Mutations in a minibinder designed against a fimbrial protein

Target, fimbrial protein: MKKLSAAAFAFGLLSVSVSQALAADATVNFSGTILQEACSVDTSDNTVNVQLGTYGAAQFPTVGTTTLPVPFAINLTGCPASGGPTAALVTFSGAADAAGDLALTAGGASGVSINIKKADGTNIDINSTDSGIALTSATTQQLRFTANYISTAASVTAGAANAVAQVNISYM

Starting binder: SFEEALERALREGGSPYGDSRKLLDEFRDAAKNNPAKQEAYAEALRQALLKNGYSDELAKYTKDQFLREFESASQ

Modelled complex:
């Protein structure tokens, strides 16, 4: 099909070329991103065990007394070398106390909880999604944390001081 | 060395071979009656944390808590 151009205006008949719309009625742009697969958690049987140590109840003389931070990590594998996620968003789920710390399994010690921090020193609130941990382009890497006891009462009672948390990781 | 053992434990992240609590207890016990060792081991802990991507603030806090365990001990 032949387009008639501005010359149609000069000759009357050729002005009809005018109506050859050069554009569609509208433009629709589609945009988005396809990410590579995310990393996998690399743990034996998907379990990380953290030993927090042994303390006497008298070592918690006031509310908010903390114990030695114990470092631990979650190992990631299979991260894409390129085009992969730039951050990991971590959620620790479990029994939370009023401050957002991890509560102990019932039937043991009382007046103490577990505080978890990211490697940057910011607290992890239980049952809340963290703001994110930067990832590199390495195909294996670690998400690094610390854990320690923290007293929640003026009087701590002796007993087992164990807890369990589930970890979910999403990527962006 | 002691520093190497710390760095390995931190890198392994709480695995059976990366039991950092046991290693921290060994450091504490070895330095119990020696203030120069207390400071040296506490500083080695801080440096190992820094090399393993922990922030200056958290590494310093952890060092201070390690030293505090000697002050609260009544022996």
């Amino acid at each position: 099909m032949k387009k008639l151009s501005a010359a149609a205006f000069a000759f009357g008949l050729l002005s009809v070329s005018v109506s050859q719309a050069l554009a569609a009625d509208a433009t629709v742009n589609f945009s988005g991103t396809i990410l590579q697969e995310a990393c996998s958690v690399d743990t034996s049987d998907n379990t990380v065990n953290v030993q927090l140590g042994t303390y006497g109840a008298a070592q918690f003389p006031t509310v908010g007394t903390t114990t030695l931070p114990v470092p631990f990590a979650i190992n990631l594998t299979g991260c894409p070398a390129s085009g992969g996620p730039t951050a990991a968003l971590v959620t620790f789920s479990g029994a939370a106390d009023a401050a957002g710390d991890l509560a102990l399994t019932a039937g043991g010690a009382s007046g103490v909880s577990i505080n978890i921090k990211k490697a940057d020193g910011t607290n992890i609130d239980i049952n809340s999604t963290d703001s994110g941990i930067a990832l590199t382009s390495a195909t294996t890497q670690q998400l690094r944390f610390t854990a320690n006891y923290i007293s929640t009462a003026a009087s701590v009672t002796a007993g087992a001081a164990n807890a369990v948390a589930q970890v979910n990781i999403s990527y962006m | 060395s002691f520093e190497e053992a710390l760095e390995r434990a931190l890198r392994e992240g709480g695995s059976p071979y990366g039991d950092s609590r046991k290693l921290l207890d060994e450091f504490r016990d070895a330095a119990k009656n020696n203030p120069a060792k207390q400071e040296a081991y506490a500083e080695a802990l801080r440096q190992a944390l820094l090399k393993n991507g922990y922030s200056d603030e958290l590494a310093k806090y952890t060092k201070d808590q390690f030293l505090r365990e000697f002050e609260s001990a009544s022996q």

None of these binders was made or assayed, so all structures and binding effects are predictions.

Step 1. The binder bearing L10Q+G14Y+Y54Q was predicted to underperform the starting design by a wide margin, and could not be placed reliably on the target. Binder Tyr54 had packed against target Pro71, Ala119 and Arg144 through Thr146 and hydrogen-bonded to the Phe145 backbone, while binder Leu10 had rested on Pro71. Polar glutamines probably covered this surface poorly, although no mutation was tested alone.

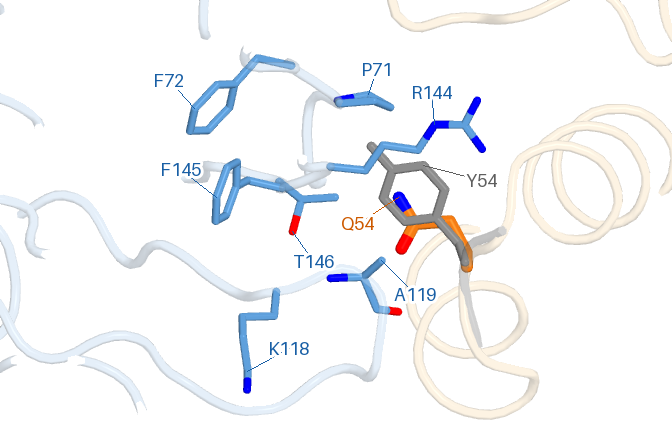
Y54Q beside target Pro71, Ala119, Arg144 and Phe145, with the old side chain gray, the new one orange and target residues blue. Here and below, any dashes link polar atoms that lie close in one sampled model; the text follows the consensus of the predictions, so the two can differ.

Step 2. The predicted affinity conferred by L10E+R11K+S55A trailed far behind that of the running best, still the starting design, and the binding mode was uncertain. Binder Ser55 had hydrogen-bonded to the backbone of target Ala119 and Asp120, using a hydroxyl that alanine lacks. That loss, or a charge replacing binder Leu10 beside target Pro71, may have been responsible. Binder Arg11 had bonded only through its backbone, which lysine shares.

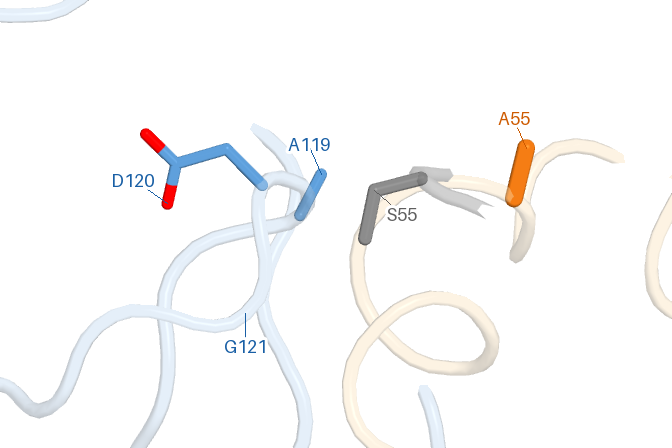
S55A, overlaid on the earlier pose, with target Ala119, Asp120 and Gly121.

Step 3. Mutant Y17S+N52F was classified computationally as affinity-enhancing and became the running best. Binder position 17 made no persistent contact with either residue. In helix 3, Phe52 gave up the asparagine's side-chain hydrogen bond to target Arg144 but kept the backbone bond and the packing. An aromatic face suits arginine's flat, charged end, which may explain the gain. Binder Leu10 also acquired a backbone bond to Arg144.

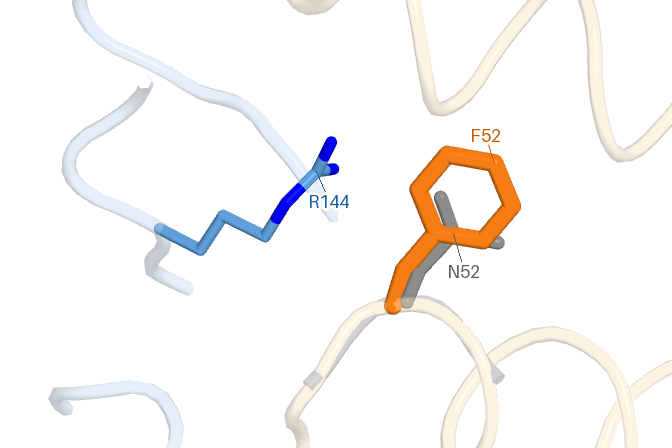
N52F with target Arg144.

Step 4. The binder with D19S+T62Y+Q65R fell far short of the running best in predicted binding, and its pose shifted. Binder Ser19 lost the aspartate's contact with target Gln51. Gln65 of the binder had lain along target Thr67, Leu68 and Pro69, whereas arginine only grazed Leu68. Binder Tyr62 reached target Leu68, Pro71 and the Pro69 backbone, but its bulk may have displaced the binder, whose Leu10 left Pro71.

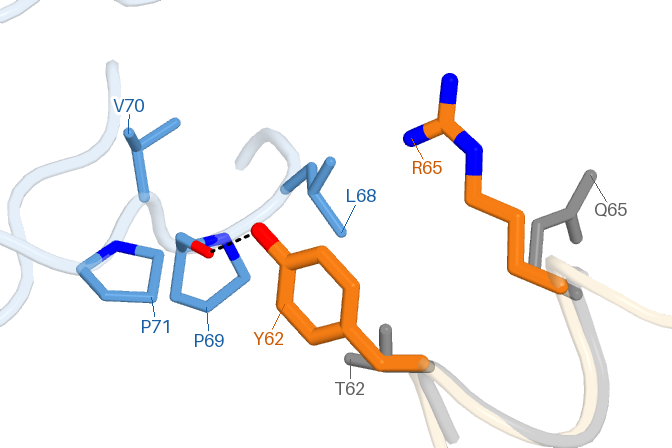
T62Y and Q65R with target Leu68 through Pro71, the old binder overlaid on the new pose.

Step 5. With G13W+R21P+S72G, modelled affinity trailed that of the running best. Binder Arg21 had spanned target Gln51 through Gly53, Tyr55 and Val70, hydrogen-bonding to Tyr55 and the Leu52 backbone. Proline retained only the Gln51 contact and may also have strained helix 2. Binder Trp13 gained packing on target Pro71, while position 72 lost only a marginal contact.

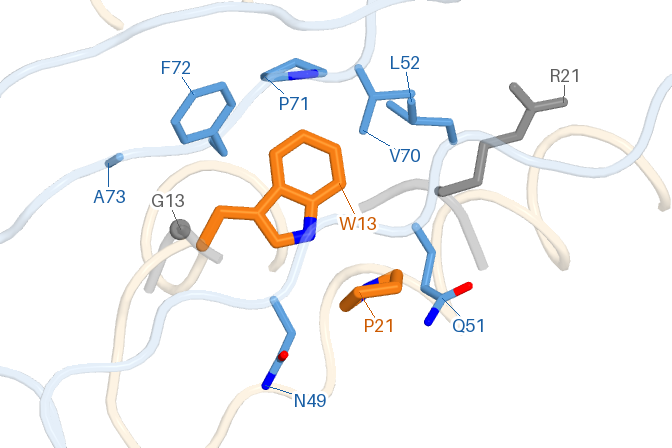
R21P and G13W with target Asn49, Gln51, Leu52 and Val70 through Ala73.

Step 6. Mutant R21K+Q65L was predicted to be affinity-reducing. Binder Lys21 preserved the charge and most of the packing, but not the hydrogen bonds to target Leu52 and Tyr55. Binder Leu65 still packed on target Leu68 and Pro69 but could not bond to the Thr66 backbone. The lost polar contacts offered a plausible explanation.

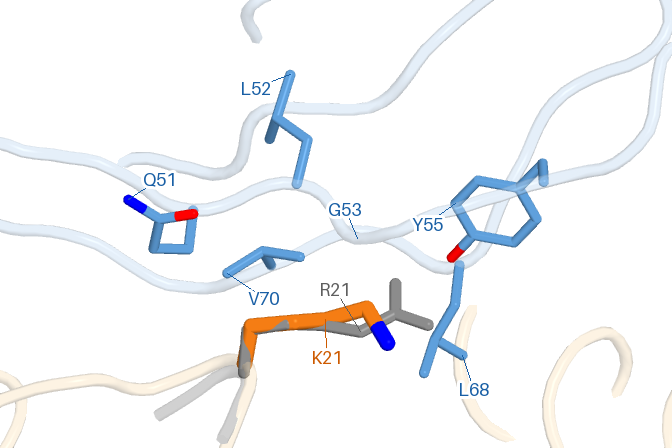
R21K with target Gln51 through Gly53, Tyr55, Leu68 and Val70.

Step 7. The binder bearing L10D+G14Y+Y61I+Q65Y was predicted to underperform the running best severely. Binder Asp10 formed a salt bridge with target Arg144 but abandoned Pro71, against which binder Tyr14 now packed. In helix 4, Ile61 lost the tyrosine's hydrogen bond to target Thr66, while Tyr65 bonded to that residue. The new contacts evidently did not compensate, and losing Leu10 was one possible cause.

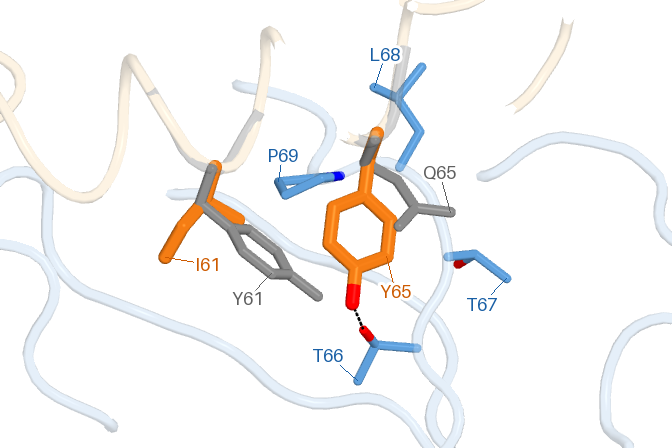
Q65Y and Y61I with target Thr66 through Pro69.

Step 8. The predicted affinity conferred by S15I+P16V+N34D+S72A exceeded that of the running best, and all four mutations were carried forward. Binder loop positions 15 and 16 had made no lasting contact. Now Ile15 packed on target Val70 and Pro71 and formed backbone-to-backbone hydrogen bonds with Gln51 and Pro71, while Val16 packed on target Asn49 and Phe72. Both β-branched residues favor an extended chain, so the loop probably paired with the target like an added strand. Binder positions 34 and 72 gained no contacts, and Arg21 exchanged its bonds to target Leu52 and Tyr55 for one to the Gln51 backbone.

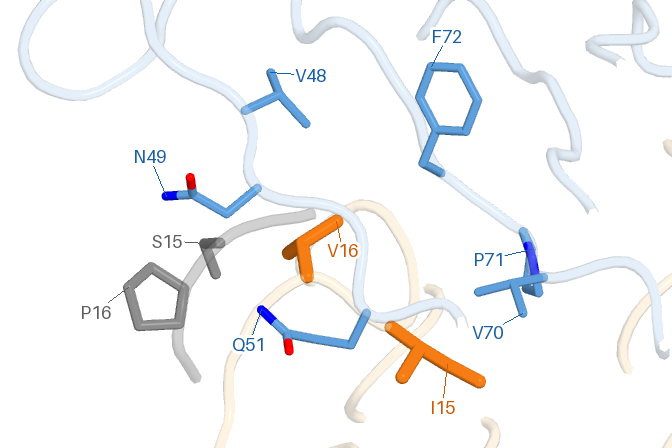
S15I and P16V with target Asn49, Gln51 and Val70 through Phe72, the old binder overlaid on the new pose.

Step 9. Mutant Y54F+S55M was classified computationally as strongly affinity-reducing, with no dependable binding mode. Phenylalanine kept the ring at binder position 54 but lacked the hydroxyl that had bonded to the target Phe145 backbone. Methionine replaced the binder serine hydroxyl at target Asp120 with a long, nonpolar chain. At least one of these side chains appeared to need a precise fit.

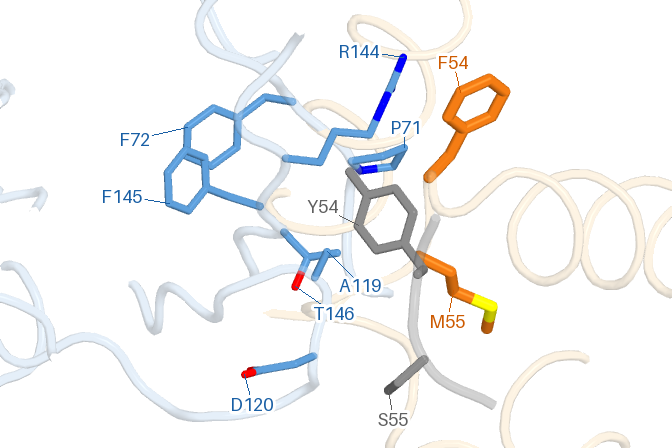
Y54F and S55M, overlaid on the earlier pose, with target Pro71, Ala119, Asp120 and Arg144 through Thr146.

Step 10. The binder carrying L10F+V16T+F52W underperformed the running best in the predictions. Binder Phe10 and Trp52 preserved packing on target Pro71 and Arg144, respectively. Binder Thr16, valine-shaped but polar, left target Phe72 and scarcely reached Asn49, and neighboring Ile15 lost its backbone bond to target Gln51. This suggested that the loop needed a nonpolar anchor.

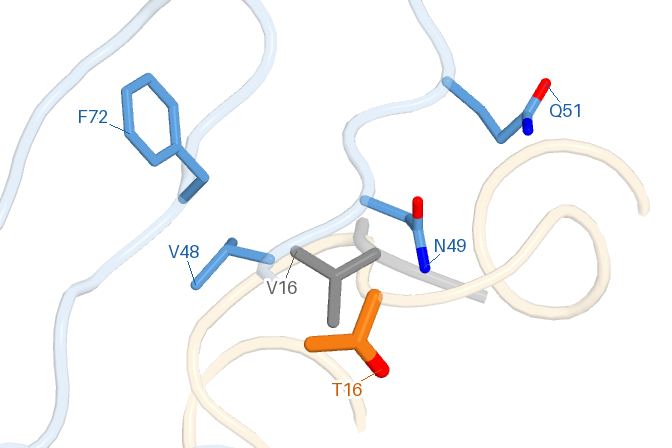
V16T with target Val48, Asn49, Gln51 and Phe72.

Step 11. The affinity computed for V16I+F52R+K60F lay far below that of the running best. Binder Arg52 hydrogen-bonded to target Gln142 but placed a positive charge beside Arg144, probably causing repulsion. Binder Ile16, though only slightly larger than valine, lost steady contact, and the loop's backbone bonds to target Ala73 and Gln51 disappeared. Binder position 60 remained off the interface.

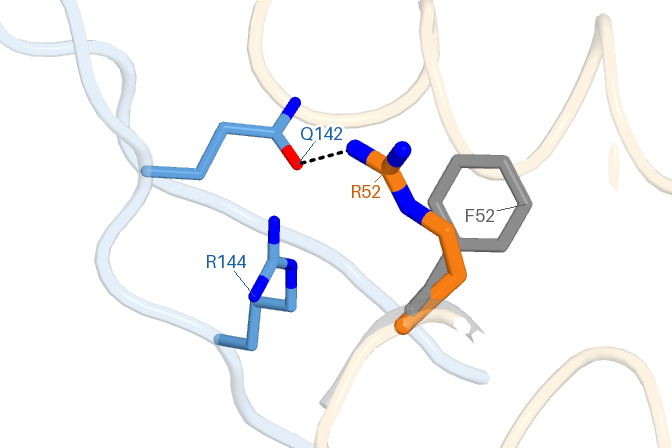
F52R with target Gln142 and Arg144.

Step 12. Mutant F52N+T62Y was predicted to be strongly affinity-reducing and yielded no trustworthy complex. Binder Phe52 had packed on target Arg144, and binder Thr62 on Pro69. Because asparagine at 52 had supported a defined pose in the starting design, suspicion fell mainly on Tyr62, which may have been too bulky, as in step 4.

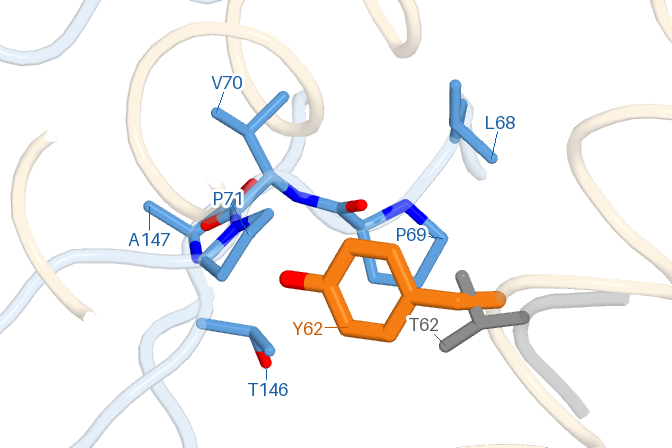
T62Y, overlaid on the earlier pose, with target Leu68 through Pro71, Thr146 and Ala147.

Step 13. The binder bearing R21A+L49R was predicted to perform far worse than the running best, and its position on the target was unresolved. Alanine removed the binder Arg21 side chain that had bonded to the target Gln51 backbone. Arginine replaced binder Leu49, which had packed on target Pro71, and so probably forced a charge against a nonpolar surface.

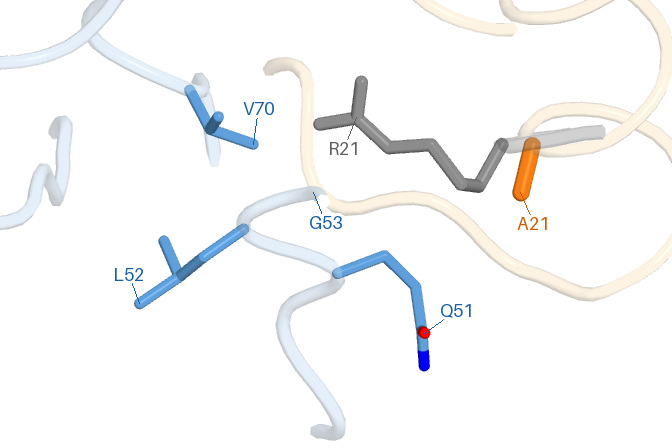
R21A, overlaid on the earlier pose, with target Gln51 through Gly53 and Val70.

Step 14. The predicted affinity conferred by I15N+R28F trailed that of the running best. Binder Asn15 hydrogen-bonded to target Thr47 and Asn49, giving up isoleucine's packing on Val70 and Pro71 and its backbone pairing. Binder position 28 lost only a glancing contact with target Leu68, making the rearranged loop the likelier cause.

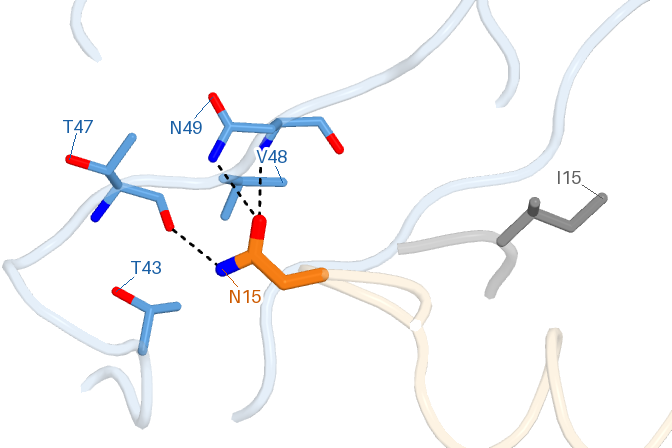
I15N with target Thr43 and Thr47 through Asn49, the old binder overlaid on the new pose.

Step 15. Mutant I15A+R21A+E69W was classified computationally as strongly affinity-reducing. Binder Ala15 only brushed the target, and Ala21 touched target Gln51 without bonding to it. Binder Trp69 packed on target Tyr55, Gln59 and Thr67 in place of glutamate's hydrogen bonds to Tyr55 and Leu68. The shortened side chains probably left the loop and helix 2 poorly anchored.

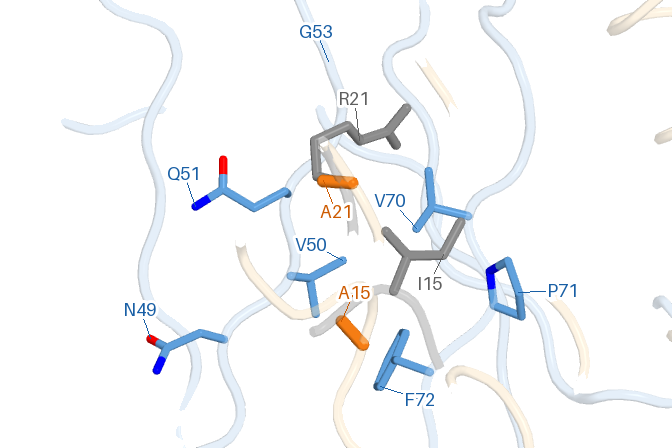
I15A and R21A with target Asn49 through Gln51, Gly53 and Val70 through Phe72.

Step 16. The binder bearing R28F+Y61Q+E69D was predicted to outperform the running best and replaced it. The mutated sites did not explain this: binder Phe28 and Gln61 made no lasting contact, and Asp69 merely grazed target Tyr55 and Leu68, so hydrogen bonds to these residues and Thr66 were lost. Elsewhere, binder Glu12 gained a backbone bond to target Asn75, Leu10 switched its bond from target Arg144 to Gln142, and Val16 moved from target Asn49 to Val48. The loop may have seated better.

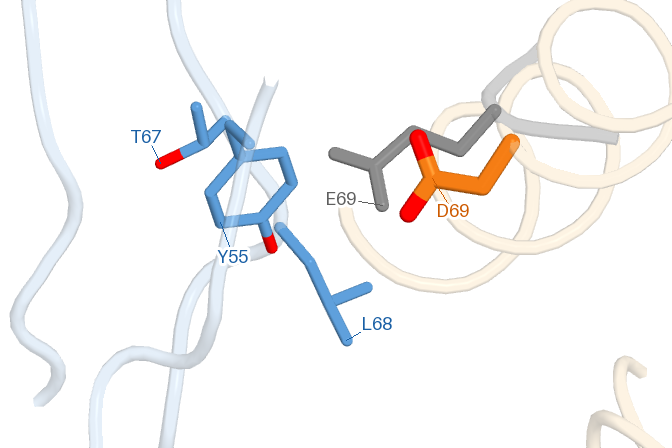
E69D with target Tyr55, Thr67 and Leu68.

Step 17. With G13V+V16T, predicted affinity fell far behind that of the running best. Binder Gly13 had paired with the target Ala73 backbone, and binder Val16 had packed on target Val48 and Phe72; neither replacement held contact. Nearby backbone bonds to target Gln142, Asn75 and Gln51 also vanished. The loop may have needed glycine's flexibility as well as valine's nonpolar surface.

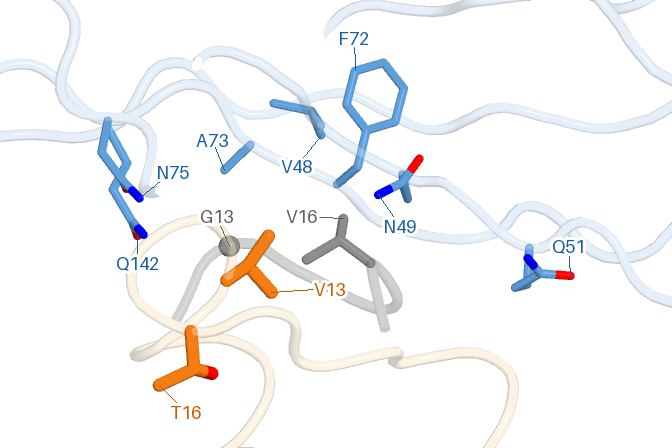
G13V and V16T with target Val48, Asn49, Gln51, Phe72, Ala73, Asn75 and Gln142.

Step 18. Mutant R11E+L45R+G53P was predicted to be strongly affinity-reducing, and no reliable pose emerged. Binder Arg11 had bonded through its backbone to target Gln142, while Leu45 and Gly53 had hardly touched the target, so contacts explained little. Arginine may have disrupted the packing of helix 3, or proline the turn preceding binder Tyr54.

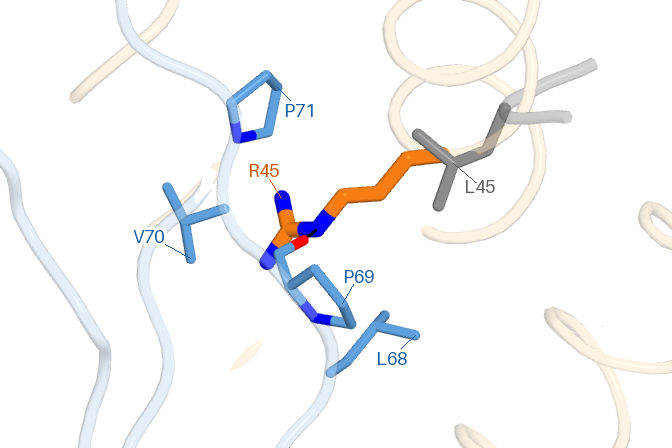
L45R with target Leu68 through Pro71.

The best design overall came from step 16 and carried S15I+P16V+Y17S+R28F+N34D+N52F+Y61Q+E69D+S72A. Its interface was modelled confidently, and its predicted binding far surpassed that of the starting design.

Final binder: SFEEALERALREGGIVSGDSRKLLDEFFDAAKNDPAKQEAYAEALRQALLKFGYSDELAKQTKDQFLRDFEAASQ

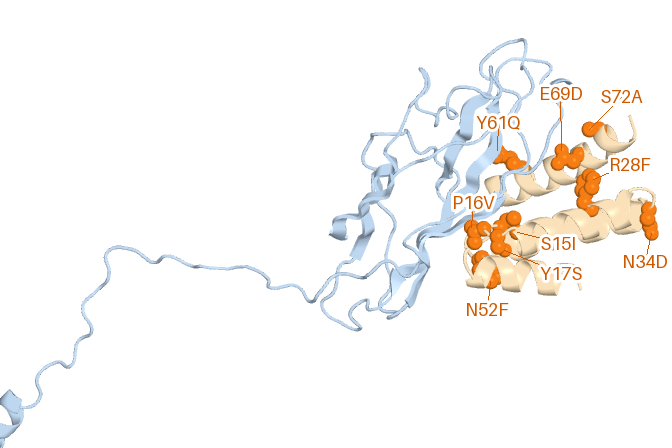
The final complex, with the target pale blue, the binder pale orange and side chains that differ from the start as orange spheres.

The predictions favored nonpolar coverage of target Pro71 by binder Leu10, Ile15 and Leu49, together with an extended loop in which Gly13 and Ile15 paired with the target backbone and Val16 met target Val48 and Phe72. They favored an aromatic residue at binder position 52 against target Arg144, and hydrogen bonds to the target backbone from binder Tyr54, Ser55 and Arg21. Along target Leu68 and Pro69, the favored binder residues were a small Thr62, flanked by Leu58, Gln65 and Phe66.

With the caveat that mutations were always tested in groups, the predictions disfavored polar or charged residues at binder positions 10, 15, 16 and 49, larger residues at 13, 16 and 62, a positive charge at 52, and replacement of Arg21, Tyr54 or Ser55.